The target is the anti-sigma B factor antagonist from Rhodospirillaceae.

Target sequence: MILKQQDNTAVVHLSGALTHTAFGRFNDVLDHMRATGAQSYVLDLAEVPFIDSSGIGMLLMSQEVAEQRECSLTLRCVEPAVWSILEQAHVTELFVLEDGRTSEAA

Starting minibinder sequence: SPVTFEELQKIADEFAKLLAMDLDDEILEKLIRLTRLFGILIMKYFIRLDNIIKSDKSSKKEKKEADKNAKEAVKLDKKFQAYVFELLDKLNQ

The two are predicted to dock like this:
Amino acid sequence: MILKQQDNTAVVHLSGALTHTAFGRFNDVLDHMRATGAQSYVLDLAEVPFIDSSGIGMLLMSQEVAEQRECSLTLRCVEPAVWSILEQAHVTELFVLEDGRTSEAA
Amino acid sequence: SPVTFEELQKIADEFAKLLAMDLDDEILEKLIRLTRLFGILIMKYFIRLDNIIKSDKSSKKEKKEADKNAKEAVKLDKKFQAYVFELLDKLNQ
């Protein structure tokens, strides 16, 4: 899990399964967002083959923090299997989506 | 108040109960809400346990108990994930 920031945009490259094992490093991302970090965050899921309930919780907490900080939060490169899980949990509705998978237009 | 393992277990049990029923729109909506709720609460639970494990203010006994509780939470999380996959299988029929 790697955070790279340029100007007012931070890109978080997530890797491996988004399960309980990722929560420590993901909490570092949440702390970065809570501090005056960036105005725009991108969560890149290109290297995330699997997500479980803990991973859903991580994404939901990031959206909650983004709303509180009034920063933008975008998901990108979501693999089909992960997308299906997020869509069923209605998580995709809460994010701006980039590259490929998008929610139905409102 | 802090998330308890008992609360997480109750959510998982309710999910399993509803999953065994005929899935209409109302039951599906409840299952989706429980999925989201479990995800948020299990994440908060793991963060709290991790904070205890990493803190210099925690005793060795407290760290050992938190590690044990984290291992039990992992088992519950895996069980809950199996329920979620069972739901997905049903929806793809």
């Amino acid at each position: 899990m790697i955070l790279k920031q340029q100007d007012n945009t931070a890109v978080v490259h997530l890797s491996g399964a988004l399960t309980h094992t990722a929560f420590g490093r993901f909490n570092d991302v949440l702390d970065h967002m809570r501090a005056t970090g960036a105005q725009s965050y991108v969560l890149d899921l290109a290297e995330v083959p699997f997500i479980d309930s803990s991973g859903i919780g991580m994404l939901l907490m990031s959206q909650e923090v983004a709303e509180q900080r009034e920063c933008s939060l975008t998901l990108r490169c979501v693999e089909p299997a992960v997308w299906s899980i997020l869509e069923q949990a209605h998580v995709t509705e809460l994010f701006v989506l980039e590259d490929g998978r998008t929610s139905e237009a409102a | 108040s802090p998330v308890t393992f008992e609360e997480l277990q109750k959510i998982a049990d309710e999910f399993a109960k509803l999953l065994a029923m005929d899935l209409d729109d109302e039951i599906l909506e409840k299952l989706i809400r429980l999925t989201r709720l479990f995800g948020i609460l299990i994440m908060k639970y793991f963060i709290r346990l991790d904070n205890i494990i990493k803190s210099d203010k925690s005793s060795k006994k407290e760290k050992k108990e938190a590690d044990k509780n984290a291992k039990e939470a992992v088992k519950l999380d895996k069980k809950f994930q199996a329920y979620v996959f069972e739901l997905l299988d049903k929806l793809n029929q």

All structures here are modeled, and every effect on binding is a computed estimate, untested by experiment.

## Step 1: Val84

The first substitution changes valine 84 to lysine in helix 3 of the binder, which has no reliable placement on the target. It seems that lysine is unfavorable to predicted binding. The placement stays uncertain, so contacts cannot explain why.

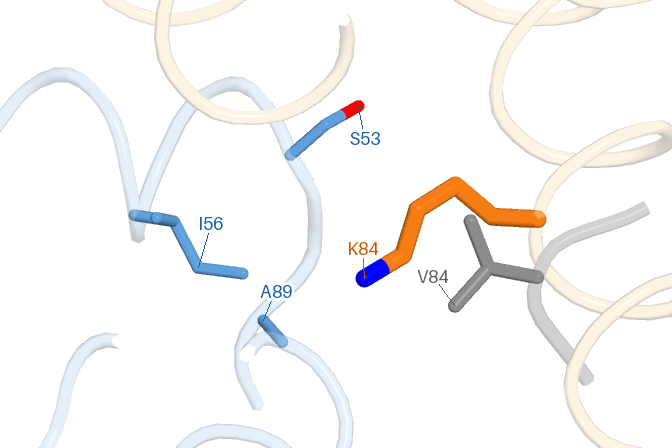
Valine 84 (gray) to lysine (orange), with target Ser53, Ile56 and Ala89 in blue. Here and below, any dashes link polar atoms that lie close in one sampled model; the text goes by what most predictions agree on, which may be fewer bonds.

## Step 2: Leu88

Still without a defined interface, helix 3 takes leucine 88 to serine. With this applied, modeled binding should persist about unchanged. The binder remains unsettled, and the starting design is still the running best.

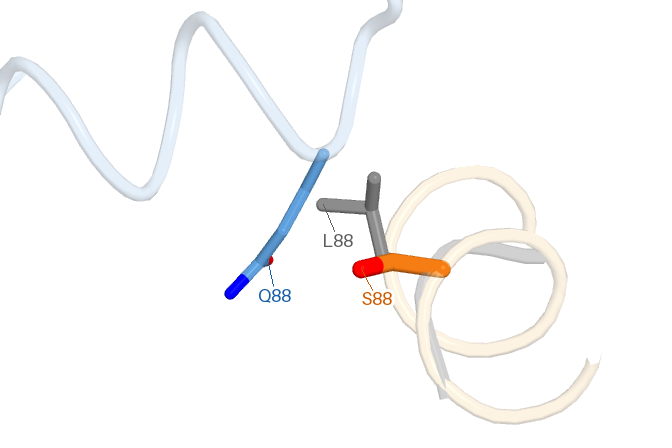
Leucine 88 to serine near target Gln88, with the old binder overlaid on the new pose.

## Step 3: Ala70

Next comes alanine 70 to isoleucine, also in helix 3. It appears to improve predicted binding and joins the running best. The binder now settles on the target, yet Ile70 makes no consistent contact with it. The benefit may be indirect, perhaps through firmer packing between the binder's helices.

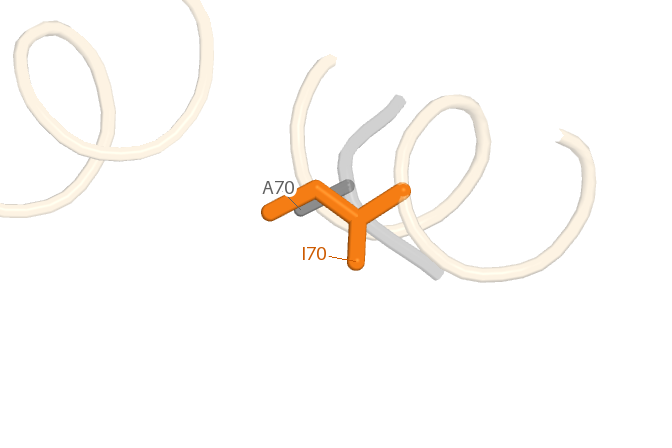
Alanine 70 to isoleucine, with no target residue near enough to show.

## Step 4: Leu87

Changing leucine 87 to glutamate alters a helix 3 residue with no lasting target contact. According to the structural model, this decreases binding. The binder loses its defined placement, possibly because the charge disturbs its own packing.

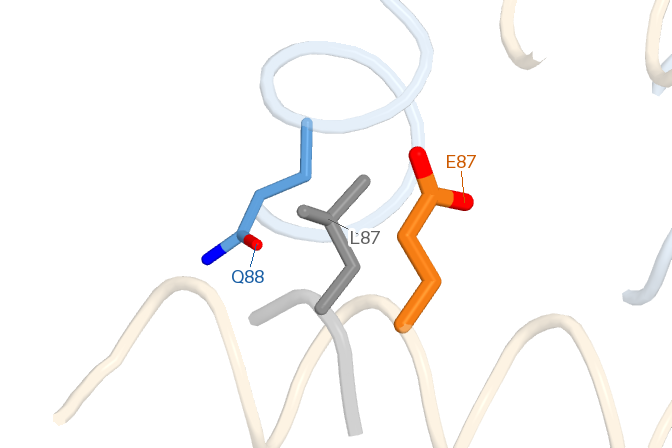
Leucine 87 to glutamate, with target Gln88.

## Step 5: Gly39

In helix 2, glycine 39 to asparagine adds a side chain where the binder grazes target Ser53 and Gly57. The prediction reads strongly affinity-reducing. No dependable arrangement remains, suggesting that glycine allows a close approach that a side chain obstructs.

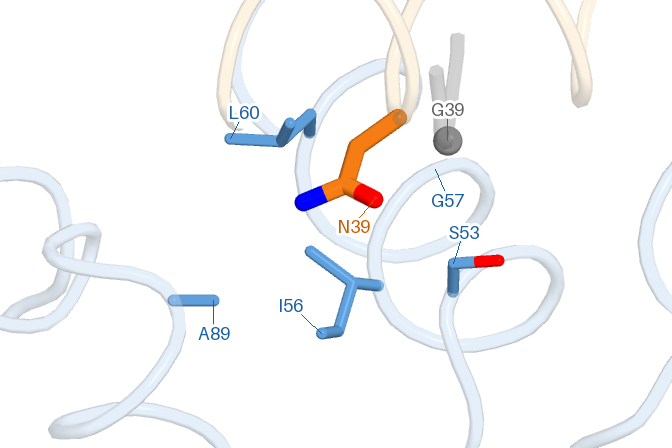
Glycine 39 to asparagine, with target Ser53, Ile56 and Gly57.

## Step 6: Asp77

This step changes aspartate 77 to threonine in helix 3. The aspartate hydrogen-bonds to target Ser54 but lies near the like-charged target Asp52. Threonine seems highly unfavorable to predicted binding. The binder no longer docks reliably, so the hydrogen bond may be worth more than relief from repulsion.

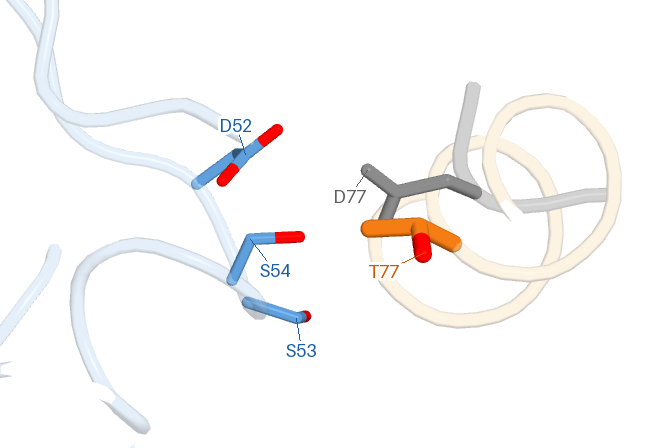
Aspartate 77 to threonine, with target Asp52, Ser53 and Ser54.

## Step 7: Leu88

Leucine 88 to phenylalanine enlarges a side chain that now rests against target Gln88. When it is applied, modeled binding should strengthen greatly, and the running best takes it on. Phe88 keeps the same partner, while binder Asn51 gains a hydrogen bond to target Asn27. The flat ring may cover Gln88 better and subtly reseat the binder.

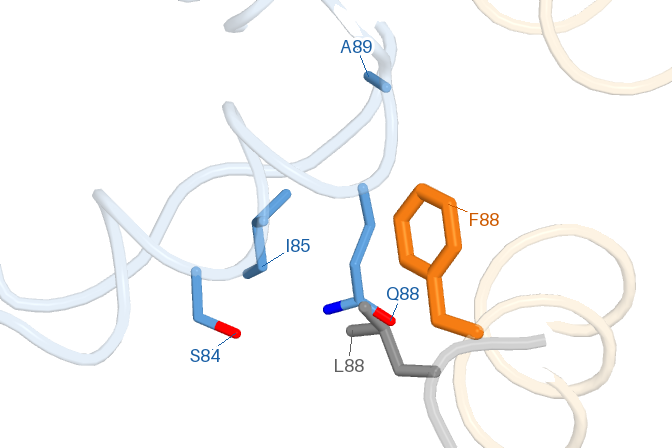
Leucine 88 to phenylalanine, with target Ile85, Gln88 and Ala89.

## Step 8: Val74

Valine 74 to asparagine puts a polar group where helix 3 leans on target His20. This appears to impair predicted binding. Yet Asn74 keeps that contact and hydrogen-bonds to His20, binder Arg36 bonds to the target's His90 backbone, and binder Ile42 meets target Ser54. These gains may not repay the cost of stripping water from an amide.

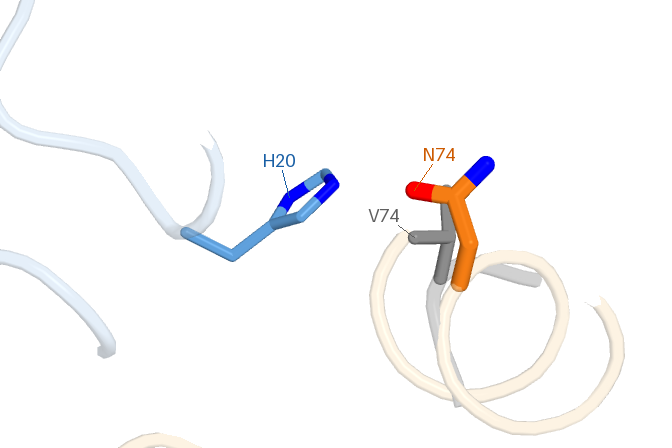
Valine 74 to asparagine, with target His20.

## Step 9: Gly39

Glycine 39 to aspartate places a charge where helix 2 skims target Ser53, Ser54 and Gly57. According to the model, binding decreases sharply. As with asparagine, the binder finds no clear seat, pointing to lack of room more than charge alone.

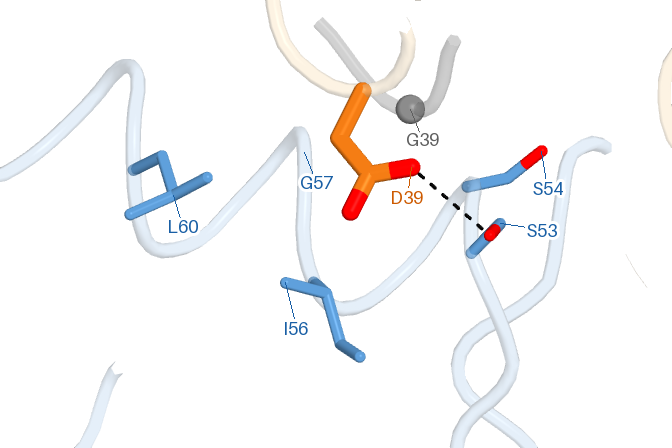
Glycine 39 to aspartate, with target Ser53, Ser54 and Gly57.

## Step 10: Phe88

Phenylalanine 88 to isoleucine replaces the ring lying against target Gln88. The predicted verdict is strongly affinity-reducing. The docking becomes uncertain; a shorter, branched side chain probably cannot reproduce the ring's broad face.

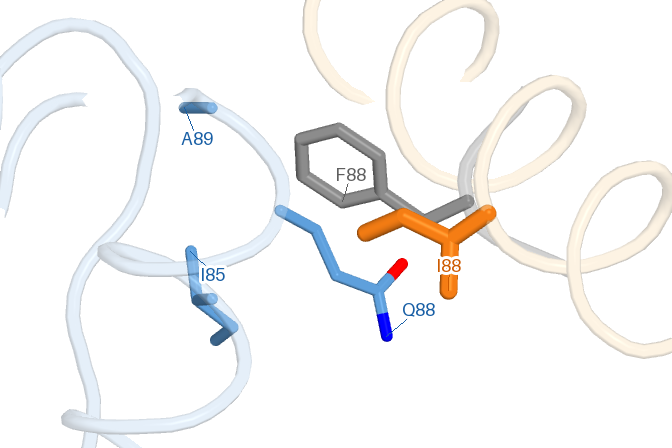
Phenylalanine 88 to isoleucine, with target Ile85, Gln88 and Ala89.

## Step 11: Ile47

Isoleucine 47 to methionine changes a helix 2 residue touching target Asn27 and Met61. Placed in the running best, it seems very unfavorable to modeled binding. No well-defined complex remains. Both residues are hydrophobic, so isoleucine's compact shape is probably what matters.

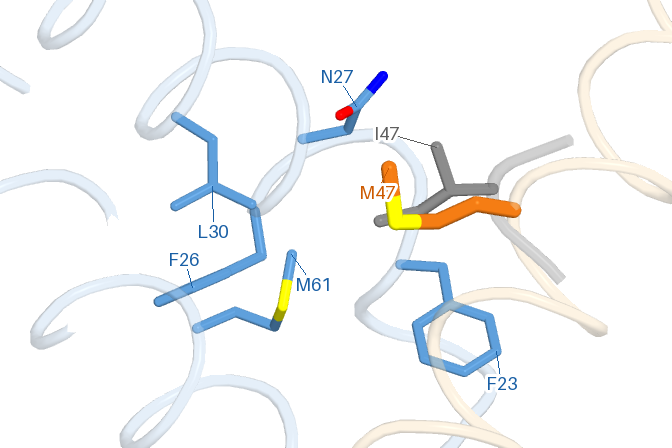
Isoleucine 47 to methionine, with target Phe23, Asn27 and Met61.

## Step 12: Phe88

Phenylalanine 88 to tyrosine adds a hydroxyl to the ring contacting target Gln88. With this applied, predicted binding should weaken considerably. Tyr88 still meets Gln88, and binder Ile47 picks up target Phe23. However, binder Ile32 and Arg36 lose their hold on target Ala89, and binder Asn51 loses its bond to target Asn27. Accommodating the hydroxyl may shift the whole binder.

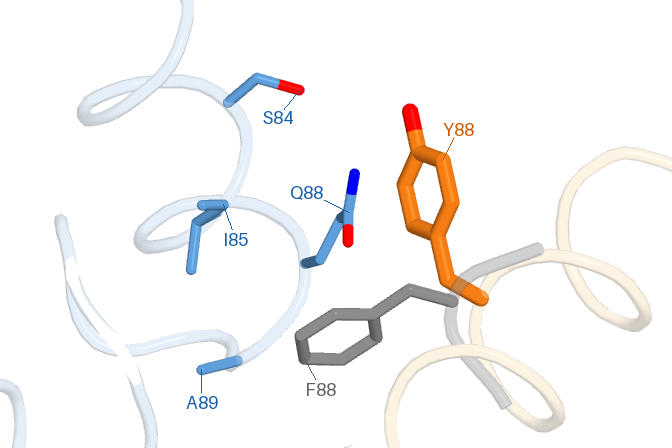
Phenylalanine 88 to tyrosine, with target Ile85, Gln88 and Ala89.

## Step 13: Phe80

Phenylalanine 80 to tyrosine makes the same chemical change where helix 3 presses on target Ser53. It appears to have essentially no effect on predicted binding and is not kept. Tyr80 only brushes Ser53, while binder Gln81 gains a hydrogen bond to target Ser54, so the changes may cancel.

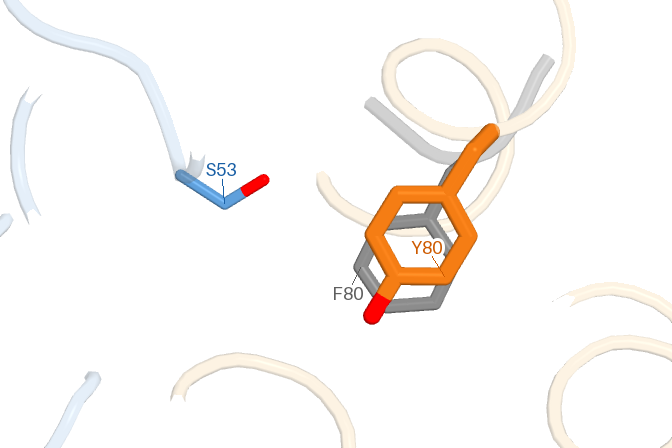
Phenylalanine 80 to tyrosine, with target Ser53.

## Step 14: Met43

Methionine 43 to isoleucine reshapes a helix 2 residue nestled against target Phe23, Ser54 and Met58. According to the structural model, this increases binding, giving a new running best. Ile43 keeps those partners and adds target Met61, although binder Asn51 loses its bond to target Asn27. The stiffer, branched side chain likely fits this mostly hydrophobic patch more snugly.

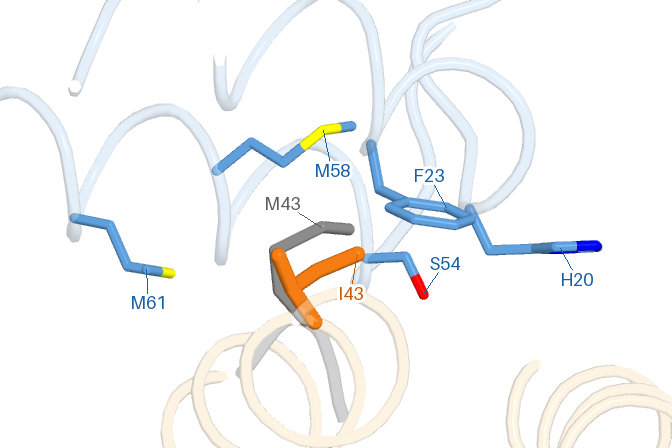
Methionine 43 to isoleucine, with target Phe23, Ser54, Met58 and Met61.

## Step 15: Ile47

Isoleucine 47 to phenylalanine enlarges a side chain that now rests only on target Asn27. The prediction marks it as strongly affinity-reducing. The ring retains Asn27 and reaches target Phe23, Leu30 and Met61, so contacts alone do not explain the loss. Like methionine, it may be too long to sit comfortably.

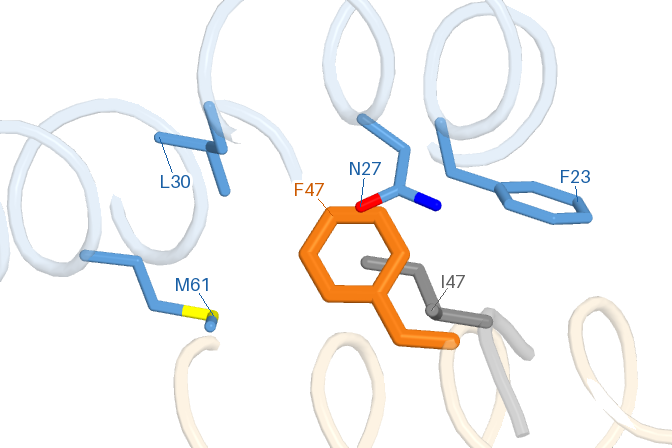
Isoleucine 47 to phenylalanine, with target Phe23, Asn27, Leu30 and Met61.

## Step 16: Arg36

Arginine 36 to valine shortens a helix 2 residue that lies along target Leu60 and Val91 and hydrogen-bonds to the target's Ala89 backbone. Valine seems highly unfavorable to predicted binding. It only grazes those residues and loses the bond, suggesting that both arginine's reach and its polar tip matter.

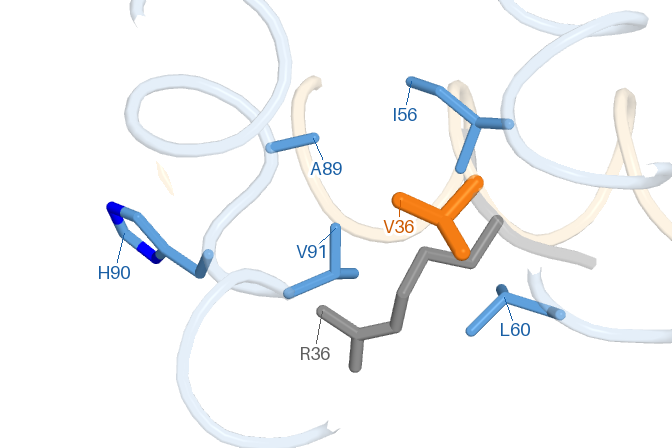
Arginine 36 to valine, with target Leu60, Ala89 and Val91.

## The resulting design

The overall best carries alanine 70 to isoleucine, leucine 88 to phenylalanine and methionine 43 to isoleucine. It is predicted to bind far better than the start, with a well-defined interface.

Final sequence: SPVTFEELQKIADEFAKLLAMDLDDEILEKLIRLTRLFGILIIKYFIRLDNIIKSDKSSKKEKKEADKNIKEAVKLDKKFQAYVFELFDKLNQ

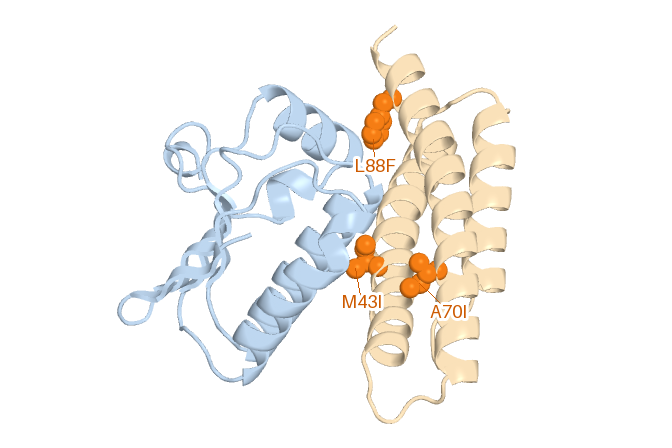
The final complex, with the target pale blue, the binder pale orange and the substituted side chains as orange spheres.

## What this target wants

Along binder helix 2, the predictions favor compact, branched hydrophobic residues: Ile43 against target Phe23, Met58 and Met61, and Ile47 against target Asn27. Position 39 does best as glycine, and position 36 suits arginine, which reaches the target's Ala89 backbone. Binder Ile32, Ile40, Lys44, Phe46 and Asp50 complete this face but were never varied.

Along helix 3, they favor nonpolar Val74 against target His20, Asp77 hydrogen-bonded to target His20 and Ser54, and Phe88 against target Gln88. Binder Gln81 bonds to target Ser53, and binder Phe85 covers target Phe50, Asp52 and Ile85, though neither was varied. Binder Ile70 seems to help from outside the interface.

The predictions argue against side chains at binder position 39, longer ones at 47, shortening Arg36, giving up the Asp77 carboxylate or adding a hydroxyl to Phe88. They also warn that extra contacts alone do not make a better design.